Client: What surface of the target, Homeodomain-only protein, does this antibody Fv cover?

Target: MSTETASGPTEDQVEILEYNFNKVNKHPDPTTLCLIAAEAGLSEEETQKWFKQRLAQWRRSEGLPSECRSVTD

Starting design: VH: EVQLVESGGGLVQPGRSLTLSCGASGFTFNKGRMHWVRQAPGKGLEWVSGIGRSASNTGYADSVKGRFIISRDNAKNSLYLHMRSLTAEDTALYYCAKGDKKLKSRLFVFDYWGQGTLVTVSS VL: QSVLTQPPSVSAAPGQKVAISCSGSTSNIGVFDVSWYQQFPGTAPKLLLYDDNKRPSGIPDRFSGSKSGTSATLGITGLQTGDEAVYFCSTKVAFQLALLFGGGTKLTVL

Modelled complex:
């Protein structure tokens, strides 16, 4: 039963996204994002959403602002 | 304490099918990515296939795509490799392998291996 | 290139040092960390190094690793006859659920 994952990426997809987040790029450009999406079996939109949320999460765990000021660099 | 035991190897004719099994113990099987790696006699290692924890998100080496299917049964702590259209080039010792799940970045690094099961494809 | 290239063999005397190269491409070694495996005859491979240069518990510091660009190197100093084995490099292929192994390098200690 896949009911707990109906609103987002599956556990297996998240494992692949996490691997790319940690090993490749925390904020991938559009071309890289497209390749990661294909690897994980997700749409580009879902993948972009996941990376945005995950980066904010990572910045919070590091004591950084979640997002709004980081775009000024 | 981690144990991986492969079985199901044997002598088969070209064009036939064979299913390999890997029984796992000593860890939480349903929380880890699993892999098959093979080694032809006197040759090097070749990664064959990998599968995510919930039996999706599979990968295959080009040499086996369309012929091999990886699967798992988490209730039985078992990993499988369903091999079709076998040729002599598939003759190898087949290993079941995994990395430590606690080190998430090691999804594709193997610190636990079985002893392998031999598949011989010959007329 | 979709292969990892290693020399087929290397040799040196006990006490000496060797380097084993692993050459790949921007789509594998250029993106991802390299791991190394040691295999003695008749046994399964054993993880020797991971994340380019990190040793698992029990691996002595005379085994070391480095990476530059699309090439990786396994270094072994203070060679012992017990180091005679085949050594394989490995890495992930970028943006594919796939891994590569090098062809293996047989180390002979004479």
């Amino acid at each position: 039963m896949s009911t707990e994952t109906a609103s987002g990426p599956t556990e297996d997809q998240v494992e692949i996204l996490e691997y790319n987040f940690n090993k490749v790029n925390k904020h991938p450009d559009p071309t890289t994002l497209c390749l990661i999406a294909a690897e994980a079996g997700l749409s580009e939109e879902e993948t972009q959403k996941w990376f945005k949320q995950r980066l904010a999460q990572w910045r919070r765990s590091e004591g950084l602002p979640s997002e709004c000021r980081s775009v000024t660099d | 304490e981690v144990q991986l035991v492969e079985s199901g190897g044997g002598l088969v004719q070209p064009g036939r099918s064979l299913t390999l099994s890997c029984g796992a113990s000593g860890f939480t099987f349903n929380k880890g990515r699993m892999h098959w790696v093979r080694q032809a006699p006197g040759k090097g290692l070749e990664w064959v296939s990998g599968i995510g924890r919930s039996a999706s998100n599979t990968g295959y080496a080009d040499s086996v795509k369309g012929r091999f299917i990886i699967s798992r049964d988490n209730a039985k702590n078992s990993l499988y490799l369903h091999m079709r259209s076998l040729t002599a080039e598939d003759t190898a010792l087949y290993y079941c392998a995994k990395g430590d799940k606690k080190l998430k970045s090691r999804l594709f690094v193997f610190d636990y291996w079985g002893q392998g099961t031999l598949v011989t494809v010959s007329s | 290139q979709s292969v990892l290239t290693q020399p087929p063999s290397v040799s040196a005397a006990p006490g000496q040092k060797v380097a084993i190269s692993c050459s790949g491409s921007t789509s594998n070694i250029g993106v991802f960390d390299v791991s190394w495996y040691q295999q003695f005859p008749g046994t399964a491979p054993k993880l020797l190094l991971y994340d380019d240069n990190k040793r698992p518990s029990g691996i002595p510091d005379r085994f070391s690793g480095s990476k530059s660009g699309t090439s990786a190197t396994l270094g072994i100093t203070g060679l012992q006859t017990g180091d005679e084995a085949v050594y394989f490099c490995s890495t992930k292929v970028a943006f594919q659920l796939a891994l590569l192994f090098g062809g293996g390098t047989k180390l002979t200690v004479l």

Consultant: A mostly helical face, where acidic E11, D12, E15 and E39 and basic K23 accompany the hydrophobic I16, Y19, V24, L35 and I36. All structures and outcomes here are computed, with each change judged from a predicted interface and nothing measured. Binder residues carry VH or VL, bare ones are the target's, and numbering is sequential along each chain. Each candidate is made from the incumbent, the best design so far, and compared with it.

Client: What consequence do VH R106Y and VL V31I have for binding?

Consultant: Predicted binding becomes stronger, and both are kept. Neither residue at VH 106 holds a steady contact, and VL 31 still only grazes K23 and V24, so their contacts don't explain the gain. Elsewhere, hydrogen bonds appear from VH N57 to A40 and VL Q96 to E39, while VH S54 loses one to D12.

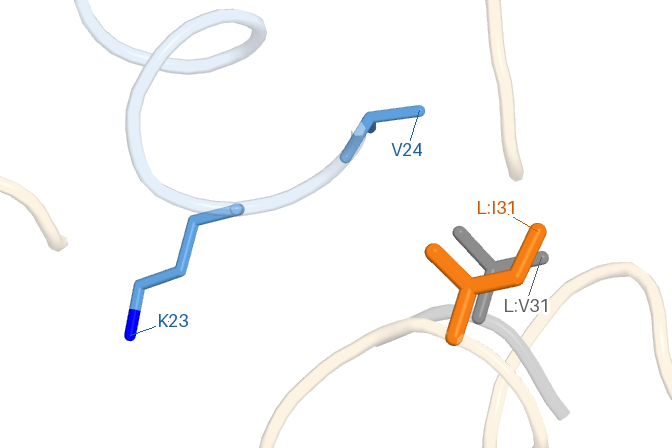
VL V31I beside target K23 and V24, with the old side chain gray, the new one orange and target residues blue. Throughout, dashed lines are the polar contacts of just the one model drawn; the text goes by what most predictions agree on, which may be fewer bonds.

Client: Do VH A55L and VH L107D make the binder less effective?

Consultant: Yes, far less effective in the prediction, so the incumbent stays. VH 55 loses its backbone hydrogen bond to D12, and VH 107 no longer rests against E15 and Y19. Aspartate probably sits poorly near acidic E15, though either substitution could be responsible.

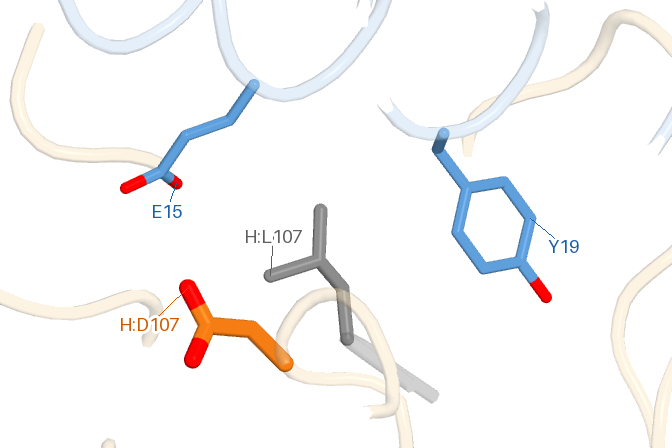
VH L107D with target E15 and Y19.

Client: Predict the consequence of VH R33W and VH N57L for target engagement.

Consultant: Probably stronger engagement, and both join the incumbent. VH R33 has no steady contact, whereas tryptophan lies against D12 and I16 and hydrogen-bonds to E15. At VH 57, leucine trades a hydrogen bond to A40 for a backbone one to D12, and extends its packing to Q13, I16 and A40. Covering hydrophobic I16 plausibly helps, but the credit belongs to the pair.

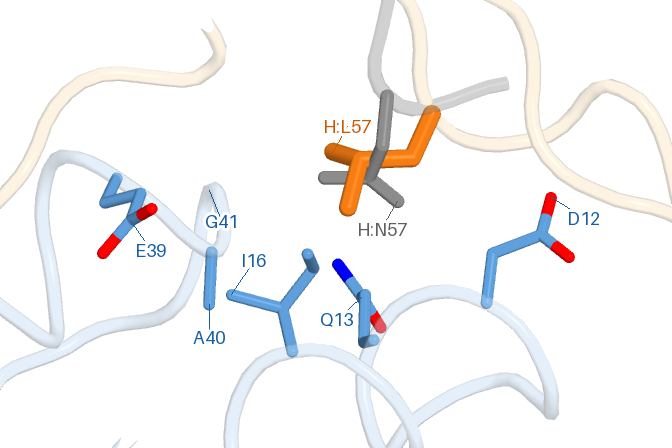
VH N57L with target D12, Q13, I16 and A40.

Client: What do VH S56L, VL F95G and VL Q96A do to binding?

Consultant: Modelled binding becomes weaker, and the candidate is dropped. Glycine removes the VL F95 ring from the patch of V24, T32, L35 and I36. Leucine at VH 56 lacks the hydroxyl that bonds to T10 and D12. Both losses may matter, while VL 96 only brushes E39 either way.

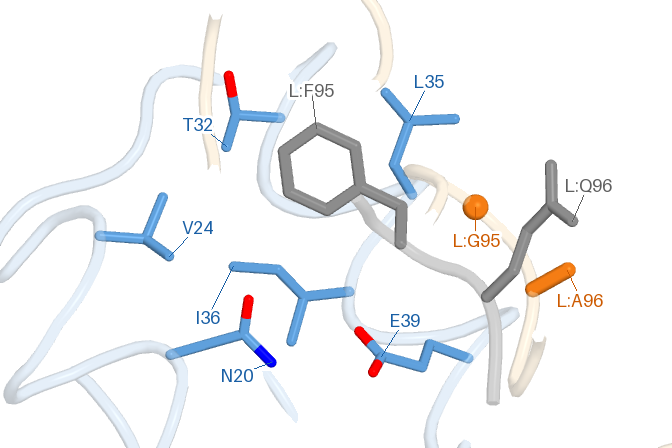
VL F95G and VL Q96A with target V24, T32, L35, I36 and E39.

Client: Is the binder less effective with VH W33K, VH S56N and VH L57N?

Consultant: Yes, it is predicted to be much less effective. VH 33 and VH 56 lose all steady contact, and VH 57 keeps only its packing against D12. Uncovering I16 while undoing hydrogen bonds around D12 is the likely cost.

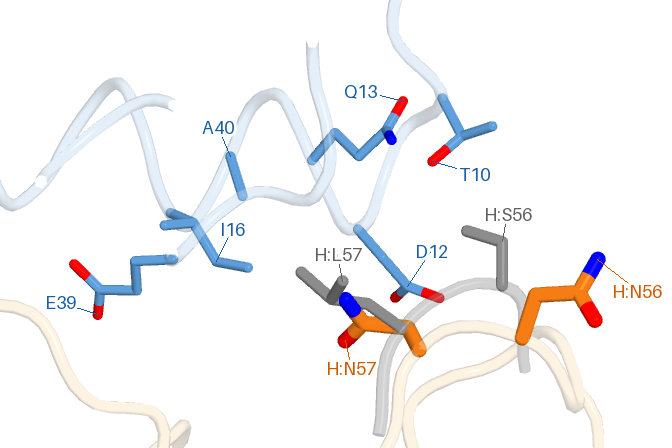
VH L57N and VH S56N with target T10, D12, Q13 and I16.

Client: How should VH T28A and VL L97R affect engagement?

Consultant: Probably no real change, so the incumbent remains. VH 28 makes no steady contact in either form. Arginine at VL 97 still leans on I16, and replaces packing against E39 with a hydrogen bond to its backbone. Its long aliphatic stem may stand in for leucine.

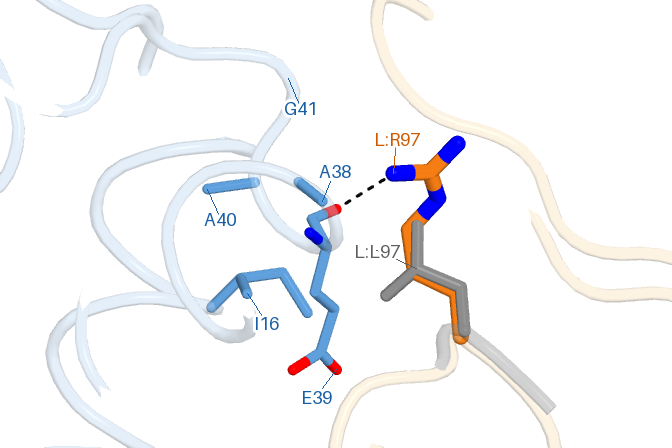
VL L97R with target I16, E39 and A40.

Client: What consequence do VH L57M, VL I31F and VL L97F have?

Consultant: Computed binding becomes weaker. Methionine preserves the packing of VH 57 but not its backbone bond to D12. VL F97 leaves I16 and scarcely reaches E39. These losses apparently outweigh the closer contact of VL F31 with V24; remaining hydrophobic does not guarantee a fit.

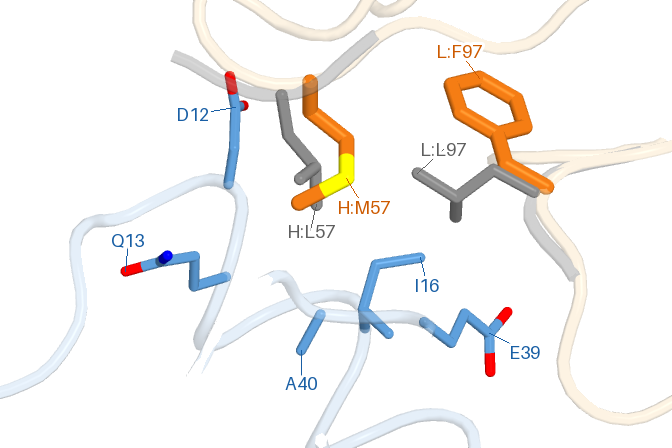
VH L57M and VL L97F with target D12, Q13, I16, E39 and A40.

Client: Do VH G52F and VH S54R render the binder less effective?

Consultant: Yes, far less, by prediction. Phenylalanine adds packing against D12 and I16 where glycine hardly touches the target. However, VH 54 loses its side-chain bond to D12, VH A55 its backbone bond to D12, and VH S56 its hold on T10. The added bulk probably distorts this CDR-H2 loop.

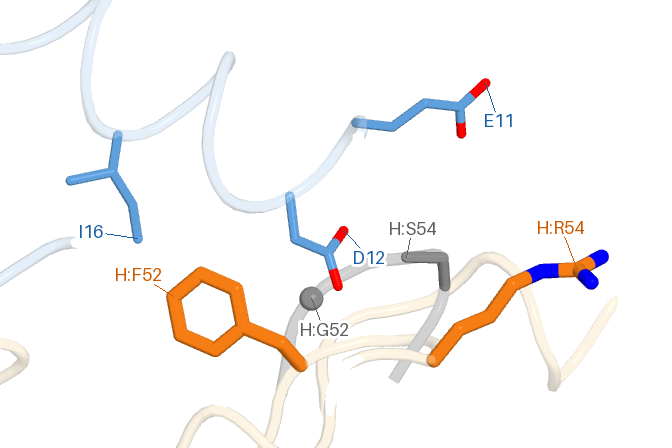
VH S54R and VH G52F with target E11, D12 and I16.

Client: Predict engagement with VH L107P and VL I31S.

Consultant: Probably much weaker. Proline gives up the leucine's contact with E15 and Y19, as aspartate does, and may also bend CDR-H3. VL 31 is marginal before and after, so VH 107 is the likelier cause, though it isn't isolated.

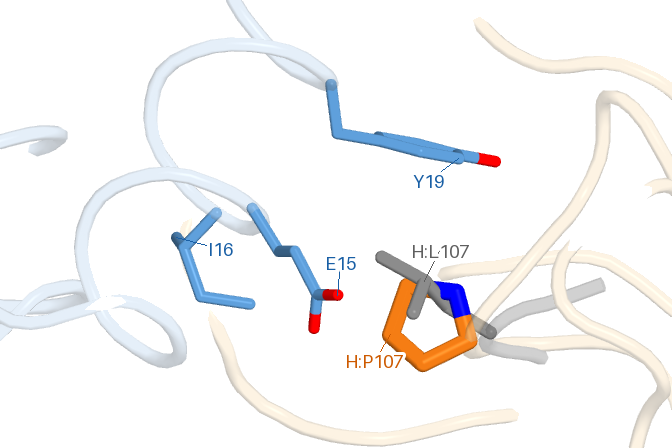
VH L107P with target E15, I16 and Y19.

Client: What happens to binding with VH G52N, VH L57N and VH L107H?

Consultant: It is expected to become far weaker. VH N57 retains I16 but lets go of D12, Q13 and A40, and VH H107 merely skims E15, leaving Y19. VH N52 adds no firm contact. Polar side chains seem poor replacements for these leucines.

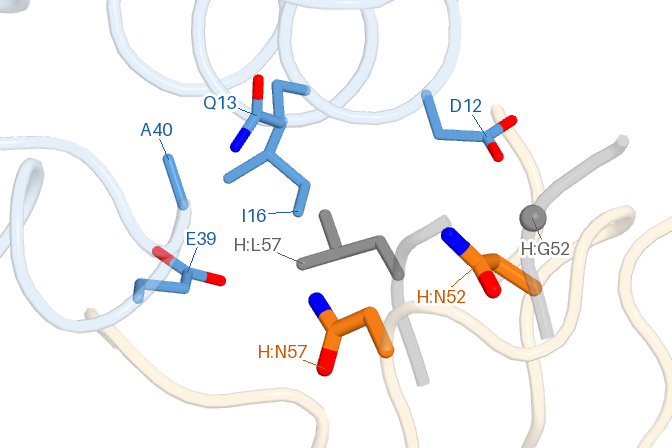
VH L57N and VH G52N with target D12, Q13, I16 and A40.

Client: Do VH S105Y, VH F108L and VL F95L make it a less effective binder?

Consultant: Yes, less effective as modelled. VH 105 exchanges a hydrogen bond to K23 for packing against Y19 and K23. VH 108 loses I16 and VL 95 loses V24, each keeping its other partners. Leucine apparently cannot span what the phenylalanine rings cover.

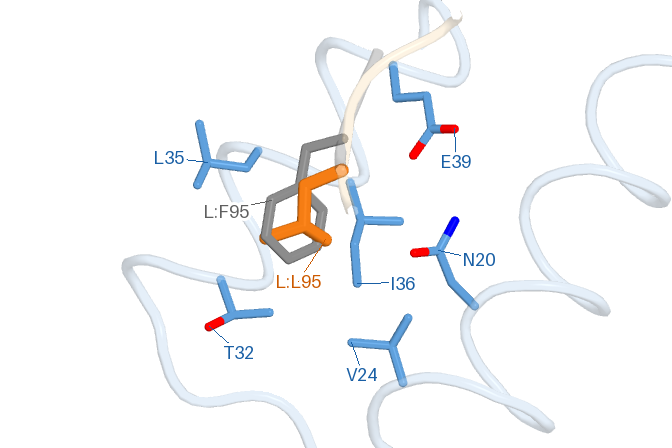
VL F95L with target V24, T32, L35 and I36.

Client: What do you expect from VH S54Y, VH A55L and VL F32G?

Consultant: Probably weaker engagement. D12 loses hydrogen bonds from the VH 54 side chain and the VH 55 backbone, and neighbouring VH S56 loosens too. Glycine at VL 32 removes a ring lying against Y19, K23 and V24. Either site could account for the decline.

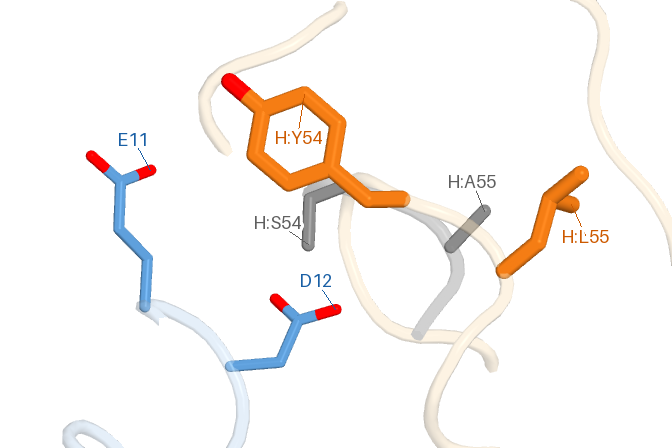
VH S54Y and VH A55L with target E11 and D12.

Client: What consequence do VL K92N and VL L97G have for binding?

Consultant: Predicted binding becomes far weaker. Neutral, shorter asparagine forfeits the lysine's salt bridge to E39 and most of its contact with Y19. Glycine strips away the leucine's packing against I16 and E39. Together they probably undo the grip of CDR-L3 around E39.

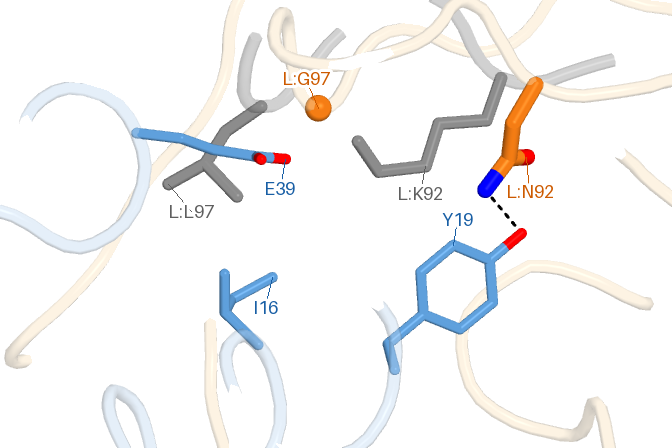
VL K92N and VL L97G with target I16, Y19 and E39.

Client: Is the binder less effective with VH S56R and VL K92R?

Consultant: Yes, the predicted loss is large. VL R92 keeps both the E39 salt bridge and the Y19 contact, whereas VH R56 loses the serine's side-chain bonds to T10 and D12. That points tentatively to VH 56, where positive charge seems no substitute for a well-placed hydroxyl, even beside an acid.

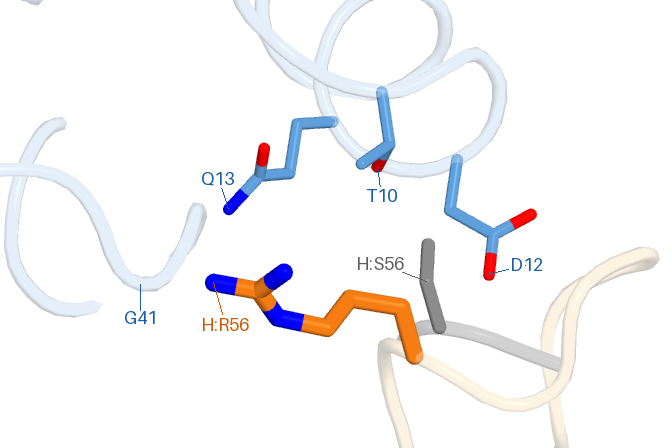
VH S56R with target T10, D12 and Q13.

Client: Predict the effect of VH A55V and VH F108L on engagement.

Consultant: Probably weaker engagement. VH L108 again holds Y19 but misses I16. VH V55 loses the backbone bond to D12, and VH S56 slips off T10. Leucine at VH 55 loses that bond too, suggesting little room for anything larger than alanine.

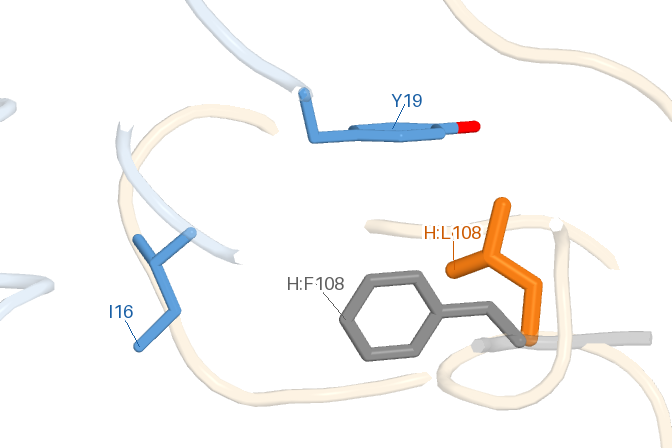
VH F108L with target I16 and Y19.

Client: How does binding respond to VH S105Y, VL K92W and VL Q96W?

Consultant: It becomes far weaker in the prediction. VL W92 contacts I16 as well as Y19, but offers E39 a hydrogen bond in place of a salt bridge. VH Y105 swaps its bond to K23 for packing along Y19, N22 and K23, and VL W96 stays peripheral. The lost charge pair and loosened CDR-H2 contacts may outweigh the extra packing.

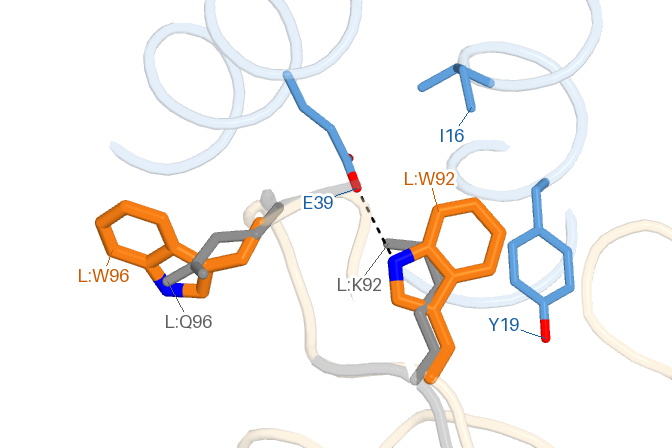
VL K92W and VL Q96W with target I16, Y19 and E39.

Client: Do VH W33K and VL Q96T leave the binder less effective?

Consultant: Yes, less effective as computed. Lysine only grazes I16 and forms no salt bridge to replace the tryptophan's contacts with D12 and E15. VL 96 still hardly meets E39, so the missing indole ring is the more plausible cause.

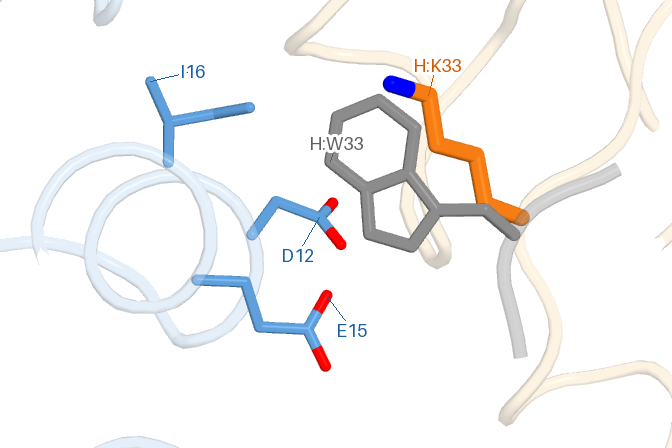
VH W33K with target D12, E15 and I16.

Client: Predict the consequence of VL F32L, VL A94L and VL L99V.

Consultant: Probably stronger engagement, and this candidate becomes the incumbent. VL L32 keeps Y19 but releases K23 and V24, while VL L94 reaches V24, where alanine has no steady contact. VL 99 stays off the target. Sharing Y19 and V24 between leucines may fit better than one ring covering both, but no substitution is isolated.

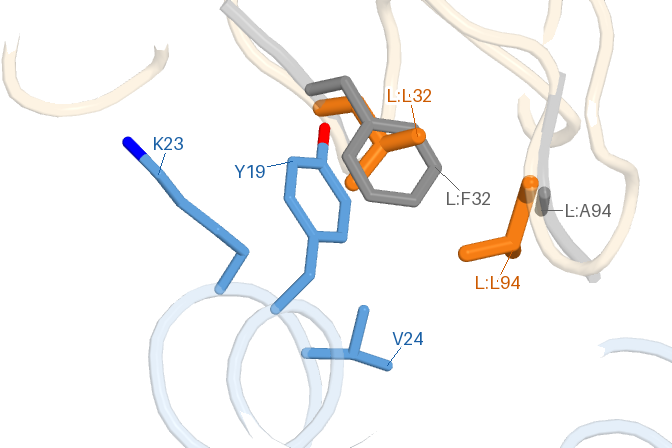
VL F32L and VL A94L with target Y19, K23 and V24.

Client: Which design is best overall?

Consultant: This incumbent, which has a confidently modelled interface and is predicted to bind far better than the start. It carries VH R33W, VH N57L, VH R106Y, VL V31I, VL F32L, VL A94L and VL L99V. In this complex, VH Y106 also hydrogen-bonds to E15 and VL I31 rests against V24.

Final design: VH: EVQLVESGGGLVQPGRSLTLSCGASGFTFNKGWMHWVRQAPGKGLEWVSGIGRSASLTGYADSVKGRFIISRDNAKNSLYLHMRSLTAEDTALYYCAKGDKKLKSYLFVFDYWGQGTLVTVSS VL: QSVLTQPPSVSAAPGQKVAISCSGSTSNIGILDVSWYQQFPGTAPKLLLYDDNKRPSGIPDRFSGSKSGTSATLGITGLQTGDEAVYFCSTKVLFQLAVLFGGGTKLTVL

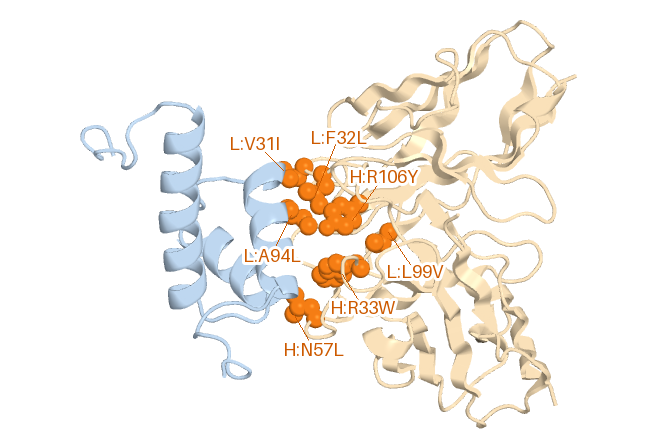
The whole final complex, with the target pale blue, the binder pale orange and side chains that differ from the start as orange spheres.

Client: What does this target want from a binder?

Consultant: Since the substitutions come in groups, preferences at single positions are inferences. The predictions favor hydrophobic cover for I16 and Y19, from aromatic VH W33 and VH F108 and leucines at VH 57, VH 107, VL 32 and VL 97. The VL F95 ring spans V24, T32, L35 and I36, with VL L94 alongside.

Around D12 they favor small residues, VH G52, VH S54, VH A55 and VH S56, in a loop that supplies backbone and hydroxyl hydrogen bonds. Matched charges complete the interface: VH R53 with E11 and E15, VL K92 with E39, and VL D33 and VL D51 with K23.

They disfavor bulk at those small positions, polar residues or proline at VH 107, smaller side chains at VH 33, VH 108 or VL 95, and replacing VL K92. Nor do they reward positive charge simply because the surface is acidic: a new salt bridge from VH R53 to D12 repeatedly appears in candidates predicted to bind more weakly.